Biochemist: The target is a plasmid stabilization protein from Sphingobacteriaceae, possibly just one domain of it. Its sequence is: MDYGLYFLDEVKSDIREAKDLYKTQKPGLEKRFAQEIKKSILKLQNHPKSYEIRYKNIRSVFTEVFPYAIHFFIDDKLKQVVIIAILHQSRNQNINQDR

The binder is a nanobody, numbered sequentially rather than by an antibody scheme, and starts as: QVQLQESGGGLVMTGGSLRLSCAVSGRAFDLYTIAWFRQAPGKEREFVSGMNLFDDTTYSADSVKDRFTISRDKTKNTVYLQMNSLKPEDTAVYYCAASDDFLLDNFSDEDDYDYWGQGTQVTVSS

Predicted starting complex, target first:
């Protein structure tokens, strides 16, 4: 049984910020970023409990090609993976204070 | 992989309305850009209206923007095209298309769409 997905509004800003950064670096790179993020989300949706809890109930998975981490928790009552942040690895430490 | 199935086409008089549906099967409905394209006999396929399912932004071709509205129902994994004030010029096969690029900025380039439905006929008579 697949878990549903829910994205906090801040995640939409996270992804937009990263997309703009990569598009500025090289046109087309932002499309690769989107593809890799989607691949990582689909993978974690299959077996979300296989990822280690890093802080309180928050789990993290790092993307393979881009230096980003997806931070989430599992809502077992609603059967949802709740994505709370998608951030460059250098910014991961702020997640506990802001989200 | 996603599969798309259109429905709701048919015969309608000028000035009438139809609502097309695009059922989206597969996972992560919110991580697609969905668009409607149409093709009249003897003409090239053209963009009609599109929607980014991640942030709900929409864009419609100028020829239809005052008459057609794209929307979605997350509980049914379905995208709709509400077509009002129909004209004979709207007669076409309407296709639903999806892009894996859920951050797509330009909705109108058919080459950005990876998956296509089989189409549904809309015929507008005088």
């Amino acid at each position: 049984m697949d878990y549903g997905l829910y994205f906090l509004d801040e995640v939409k800003s996270d992804i937009r910020e990263a997309k703009d950064l990569y598009k500025t670096q090289k046109p087309g790179l932002e499309k690769r970023f989107a593809q890799e993020i989607k691949k990582s989300i689909l993978k974690l949706q299959n077996h979300p409990k296989s990822y280690e809890i890093r802080y309180k109930n928050i789990r993290s998975v790092f993307t393979e090609v881009f230096p980003y981490a997806i931070h989430f928790f599992i809502d077992d009552k609603l059967k949802q993976v709740v994505i709370i942040a998608i951030l460059h690895q250098s910014r991961n430490q702020n997640i506990n204070q802001d989200r | 992989q996603v599969q798309l199935q259109e429905s709701g086409g048919g015969l309608v008089m000028t000035g009438g309305s139809l609502r097309l549906s695009c059922a989206v099967s597969g996972r992560a409905f919110d991580l697609y850009t969905i668009a409607w394209f149409r093709q009249a006999p003897g003409k090239e396929r053209e963009f009609v209206s599109g929607m980014n399912l991640f942030d709900d932004t929409t864009y419609s071709a100028d020829s239809v923007k005052d008459r057609f509205t794209i929307s979605r129902d997350k509980t049914k994994n379905t995208v709709y095209l509400q077509m009002n004030s129909l004209k004979p010029e709207d007669t076409a096969v309407y296709y639903c298309a999806a892009s894996d690029d859920f951050l797509l900025d330009n909705f109108s380039d058919e080459d950005d769409y990876d998956y296509w439905g089989q189409g549904t006929q809309v015929t507008v008579s005088s």

Where does it sit?

Structural biologist: On a site formed by the target's N-terminal segment and helices, where nonpolar Phe7, Ile15, Ala34 and Ile41 lie among basic residues such as Lys12, Arg16, Lys19 and Lys38. All structures and binding effects here are predictions, not laboratory measurements.

Biochemist: What does Asp55Pro do in CDR2?

Structural biologist: The modelled interaction gets stronger, and this mutant becomes the template. Asp55 forms a salt bridge with the target's Arg16, whereas proline rests against Lys12 and Arg16, with a backbone hydrogen bond to the latter. Nearby, the binder's Phe54 gains contact with target Val11. A nonpolar residue may suit the hydrocarbon stems of those basic side chains.

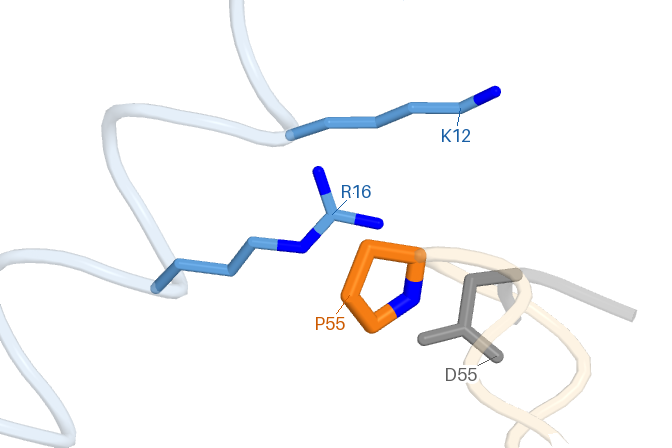
Asp55Pro beside target Lys12 and Arg16, with the old side chain gray, the new one orange and target residues blue. Each close-up shows one of several predicted models, with close polar atoms joined by dashes; the text goes by what most predictions agree on, which may be fewer bonds.

Biochemist: And Pro55Leu?

Structural biologist: Computed binding is about level, so proline stays. Leucine keeps the target's Lys12 but loses Arg16, which suggests that neither the ring nor that hydrogen bond is essential.

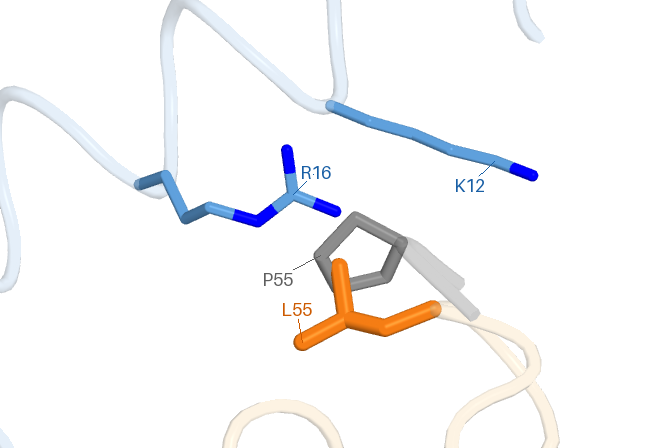
Pro55Leu with target Lys12 and Arg16.

Biochemist: What about Leu104Val in CDR3?

Structural biologist: Computed binding goes down. Leucine only grazes the target's Lys19 and Lys31, and valine similarly brushes Arg16 and Lys19, so direct contacts explain little. The binder's Pro55 loses Arg16, but that loss is tolerated in Pro55Leu.

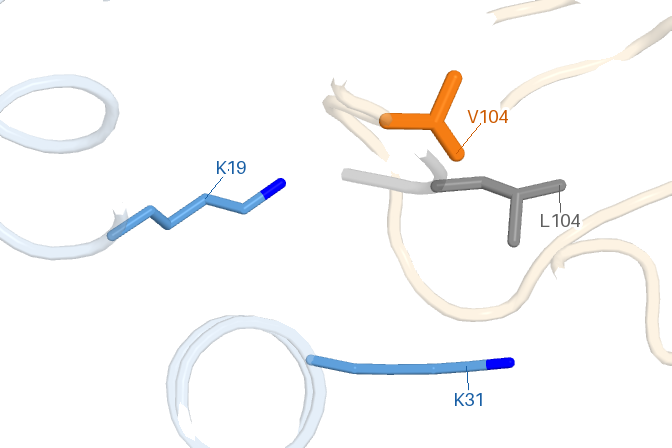
Leu104Val with target Lys19 and Lys31.

Biochemist: How does Leu31Phe fare in CDR1?

Structural biologist: It is strongly disfavored by the calculation. Like leucine, phenylalanine meets the target's Leu5, Phe7, Lys38, Ile41 and Leu42. However, the binder shifts, and its Phe54 leaves target Val11 and Ile15. The ring probably fits only by displacing the rest of the interface.

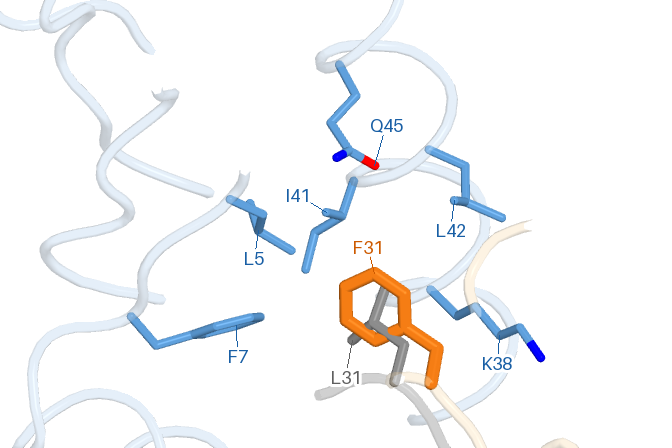
Leu31Phe among target Leu5, Phe7, Lys38, Ile41, Leu42 and Gln45.

Biochemist: What happens with Asp105Gln in CDR3?

Structural biologist: The modelled interaction gets much weaker. Aspartate makes salt bridges with the target's Lys19 and Lys23, while neutral glutamine just skims Arg16. Pairing with those lysines seems to outweigh any repulsion from the target's nearby Glu30.

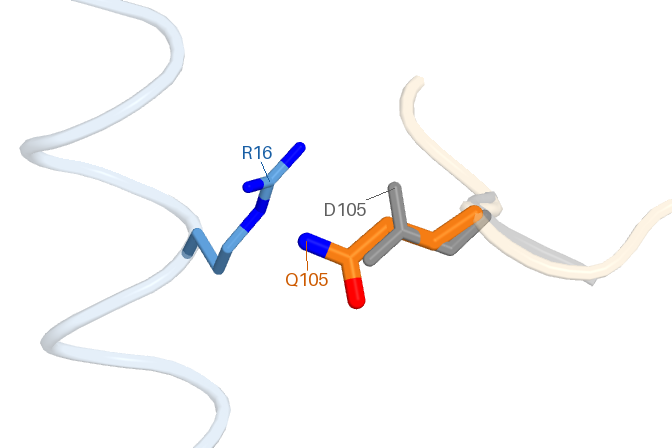
Asp105Gln near target Arg16, with the old binder laid onto the new pose.

Biochemist: And Leu103His, in the same loop?

Structural biologist: Computed binding drops sharply. Leucine nestles against the target's Ile15, Lys19 and Ala34. Histidine retains Ile15 and the backbone hydrogen bond to Lys19, but reaches Lys12 instead of Ala34. A flat, polar ring likely suits this nonpolar patch poorly.

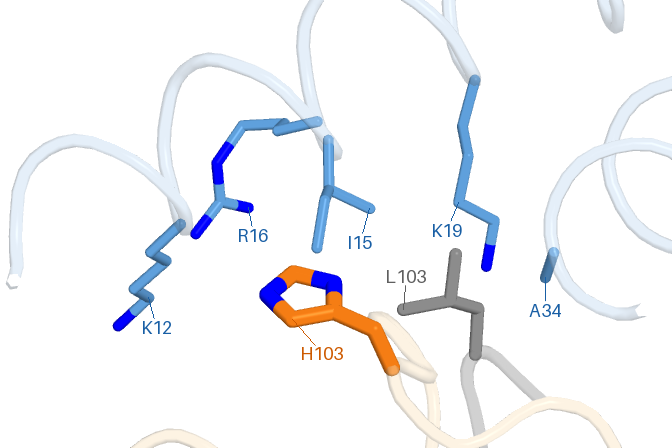
Leu103His with target Lys12, Ile15, Arg16, Lys19 and Ala34.

Biochemist: Next door, what does Phe102Trp do?

Structural biologist: The calculation favors it, and it joins Pro55 in the template. Phenylalanine touches the target's Ala34, Ile37 and Lys38. Tryptophan keeps those, extends to Phe7 and Ile15, and hydrogen-bonds to the Ala34 backbone. The larger indole plausibly fills the space between the helices, with its NH as a donor.

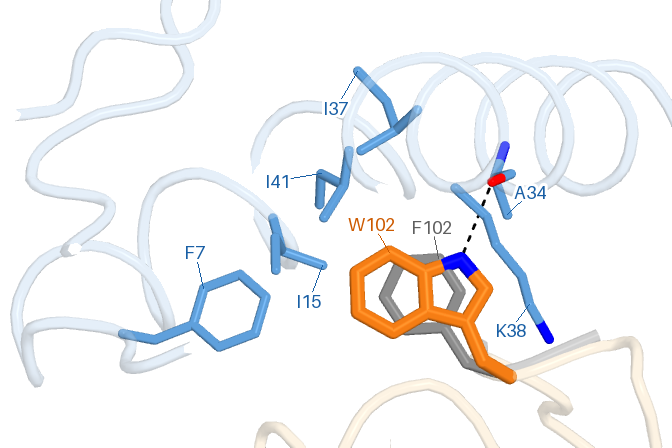
Phe102Trp among target Phe7, Ile15, Ala34, Ile37, Lys38 and Ile41.

Biochemist: What about Asp100Asn, also in CDR3?

Structural biologist: Computed binding hardly moves, so the template stands. The salt bridge to the target's Lys38 disappears while the backbone hydrogen bond to it survives. This charge pair apparently adds little.

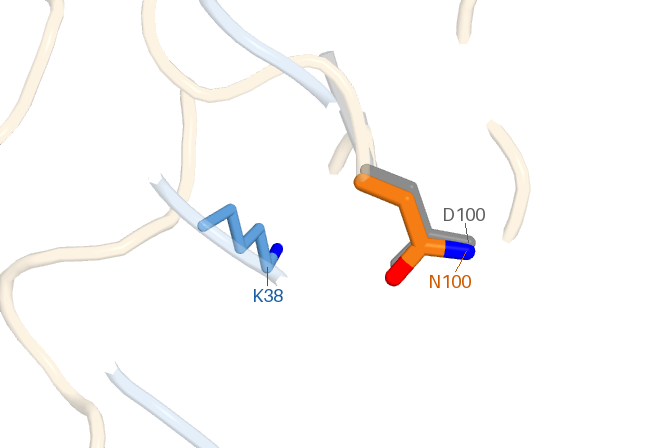
Asp100Asn beside target Lys38.

Biochemist: Back in CDR2, Phe54Tyr?

Structural biologist: The modelled interaction is essentially unchanged, and phenylalanine stays. Both rings lie against the target's Phe7, Val11, Lys12 and Ile15. Tyrosine adds hydrogen bonds to the backbone of Leu8 and Lys12, which may merely repay the cost of taking its hydroxyl out of water.

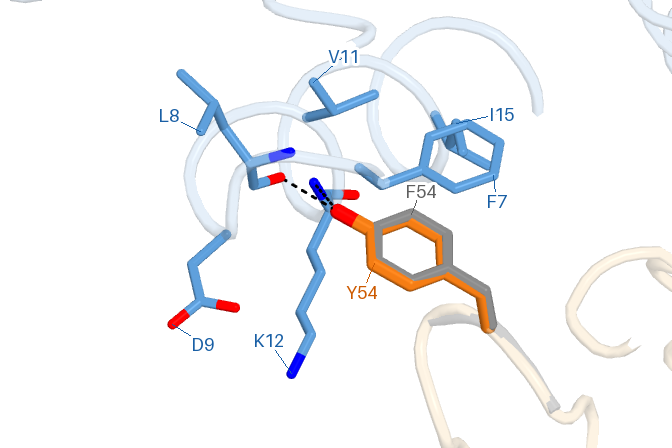
Phe54Tyr with target Phe7, Leu8, Asp9, Val11, Lys12 and Ile15.

Biochemist: How about Arg27Lys in CDR1?

Structural biologist: It is neither favored nor disfavored by the calculation, and is not kept. Arginine has no consistent partner in this template, and lysine's new contact with the target's Asp2 brings no evident gain.

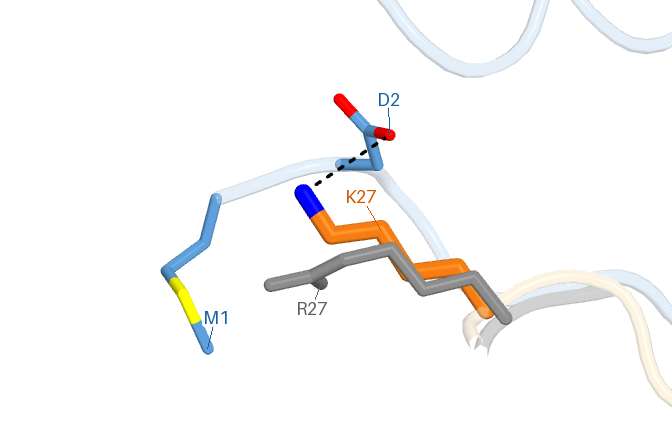
Arg27Lys near target Met1 and Asp2.

Biochemist: And Asp100Trp?

Structural biologist: Computed binding holds steady, so aspartate remains. Tryptophan trades the salt bridge for contact with the target's Gln35, Lys38 and Lys39, preserving the backbone hydrogen bond to Lys38. Extra bulk against this polar surface seems to earn little.

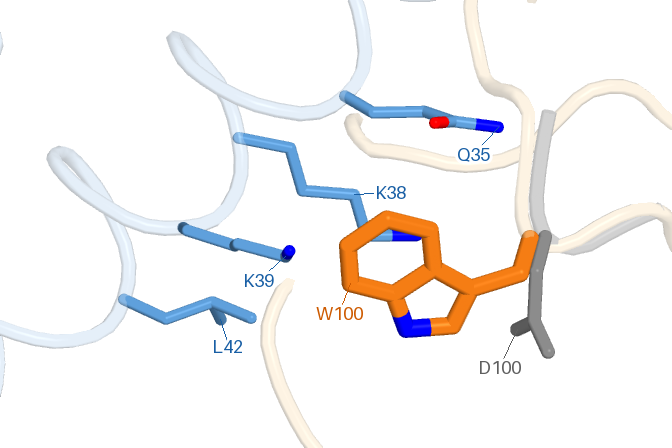
Phe-sized or larger side chains aside, this view shows Asp100Trp with target Gln35, Lys38, Lys39 and Leu42.

Biochemist: What does Phe54Met do?

Structural biologist: It leaves the modelled interaction about the same and is not adopted. Methionine covers the same target residues, Phe7, Val11, Lys12 and Ile15, although the binder's Trp102 loses touch with Phe7. Nonpolar bulk appears sufficient here, aromatic or not.

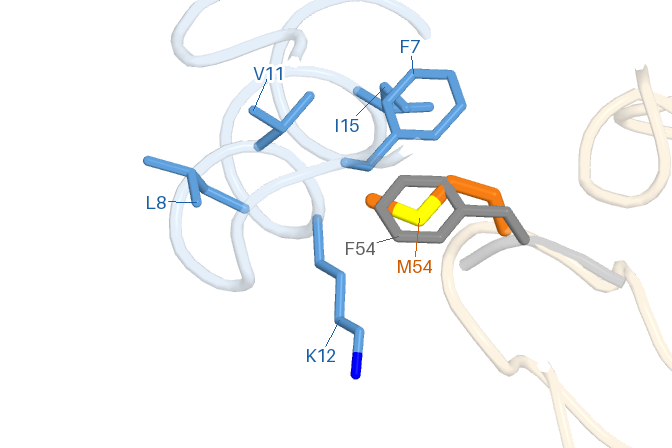
Phe54Met with target Phe7, Leu8, Val11, Lys12 and Ile15.

Biochemist: And Leu103Tyr?

Structural biologist: The calculation heavily disfavors it. Tyrosine still touches the target's Ile15 and Lys19, but loses Ala34 and the backbone hydrogen bond to Lys19. Histidine also misses Ala34, so the spot probably prefers leucine's branched shape to a ring.

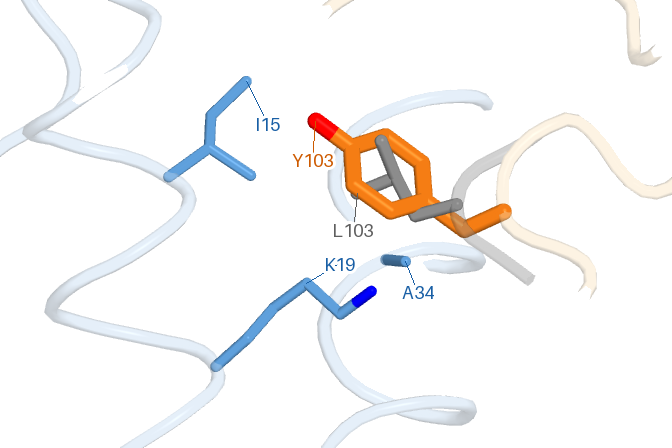
Leu103Tyr with target Ile15, Lys19 and Ala34.

Biochemist: What about Leu31Asp?

Structural biologist: Computed binding goes far down. Aspartate abandons leucine's nonpolar partners on the target and only brushes Lys38. The binder shifts, and new salt bridges elsewhere do not compensate. Together with Leu31Phe, this suggests that both greasiness and size matter here.

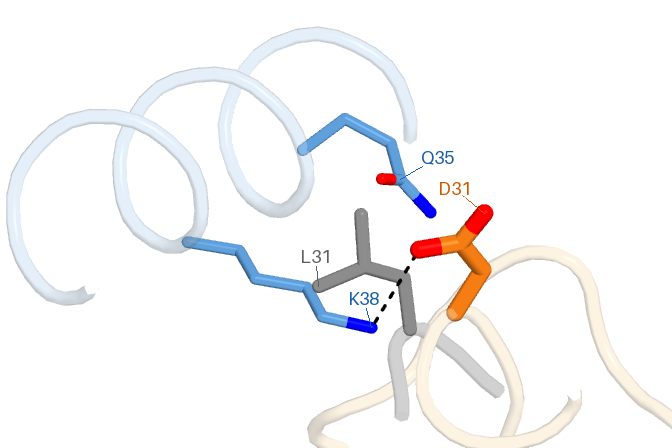
Leu31Asp near target Gln35 and Lys38, with the old binder laid onto the new pose.

Biochemist: How does Asp56Ser fare in CDR2?

Structural biologist: There is no appreciable change in computed binding, and aspartate stays. Serine gives up a salt bridge with the target's Lys12 and finds no lasting replacement, so that pair looks dispensable.

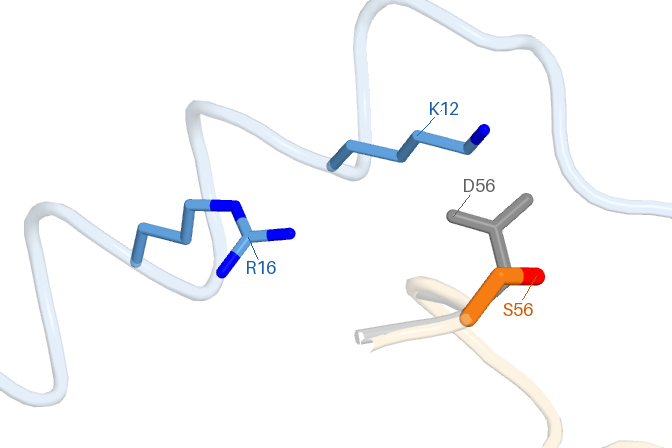
Asp56Ser near target Lys12 and Arg16.

Biochemist: And Trp102Leu?

Structural biologist: The modelled interaction becomes far weaker. Leucine still meets the target's Ile15, Ala34, Ile37 and Lys38, but loses Phe7 and the hydrogen bond to the Ala34 backbone, and the binder moves. With tryptophan also ahead of phenylalanine, the indole's size and donor group probably help seat CDR3.

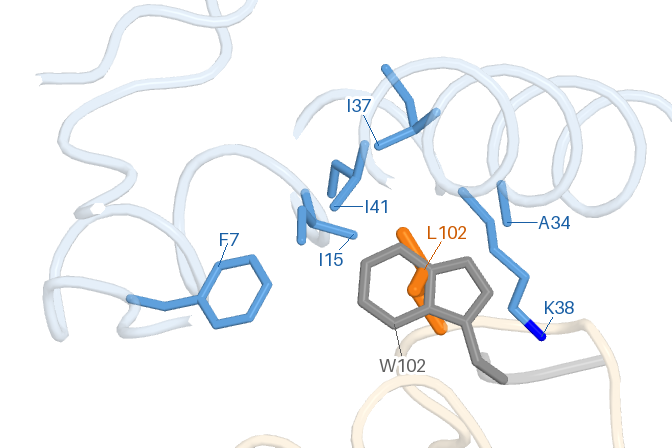
Trp102Leu among target Phe7, Ile15, Ala34, Ile37, Lys38 and Ile41.

Biochemist: What does Ala28Asn do in CDR1?

Structural biologist: Computed binding goes up, and the edit enters the template. Alanine hardly reaches the target's Leu42 and Gln45, whereas asparagine hydrogen-bonds to Gln45, a natural pairing of amides. The binder's Arg27 also gains a hydrogen bond to the target's Tyr3 backbone, and its Asp56 a salt bridge to Arg16, so the benefit may be partly indirect.

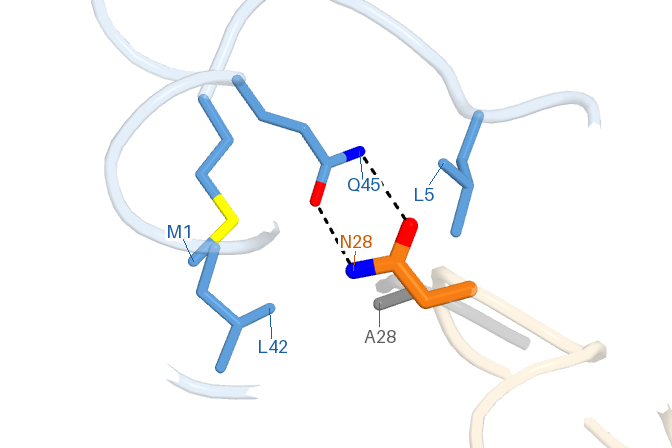
Ala28Asn with target Met1, Leu5, Leu42 and Gln45.

Biochemist: Which design is best overall?

Structural biologist: The Ala28Asn/Asp55Pro/Phe102Trp mutant. Its computed binding is far above that of the starting design, and its interface is predicted with confidence. The sequence is: QVQLQESGGGLVMTGGSLRLSCAVSGRNFDLYTIAWFRQAPGKEREFVSGMNLFPDTTYSADSVKDRFTISRDKTKNTVYLQMNSLKPEDTAVYYCAASDDWLLDNFSDEDDYDYWGQGTQVTVSS

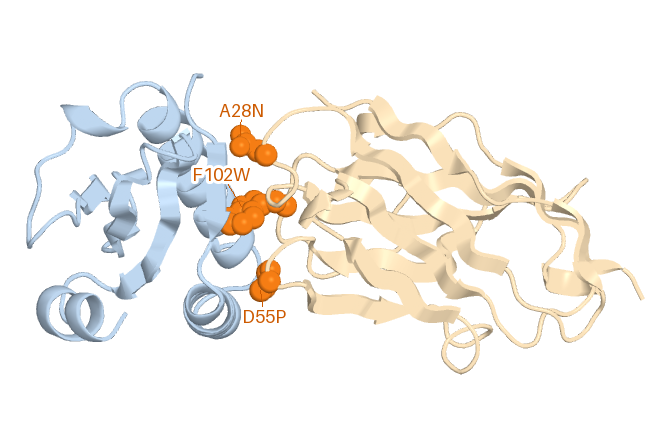
The whole final complex, with the target pale blue, the binder pale orange and side chains that differ from the start as orange spheres.

Biochemist: So what does this target want from a binder?

Structural biologist: The predictions favor well-fitted nonpolar side chains with a few polar partners around them. On the binder, that means leucine at 31 against the target's Leu5, Phe7 and Ile41, tryptophan at 102 between the helices, and leucine at 103 against Ile15 and Ala34. They also favor aspartate at 105 facing the target's Lys19 and Lys23, and asparagine at 28 for Gln45.

Binder position 54 accepts phenylalanine, tyrosine or methionine, and 55 takes proline or leucine in preference to aspartate. Positions 27, 56 and 100 tolerate the replacements tried, so not every salt bridge counts. The calculation argues against phenylalanine or aspartate at 31, shrinking 102, rings at 103, valine at 104 and removing the charge at 105.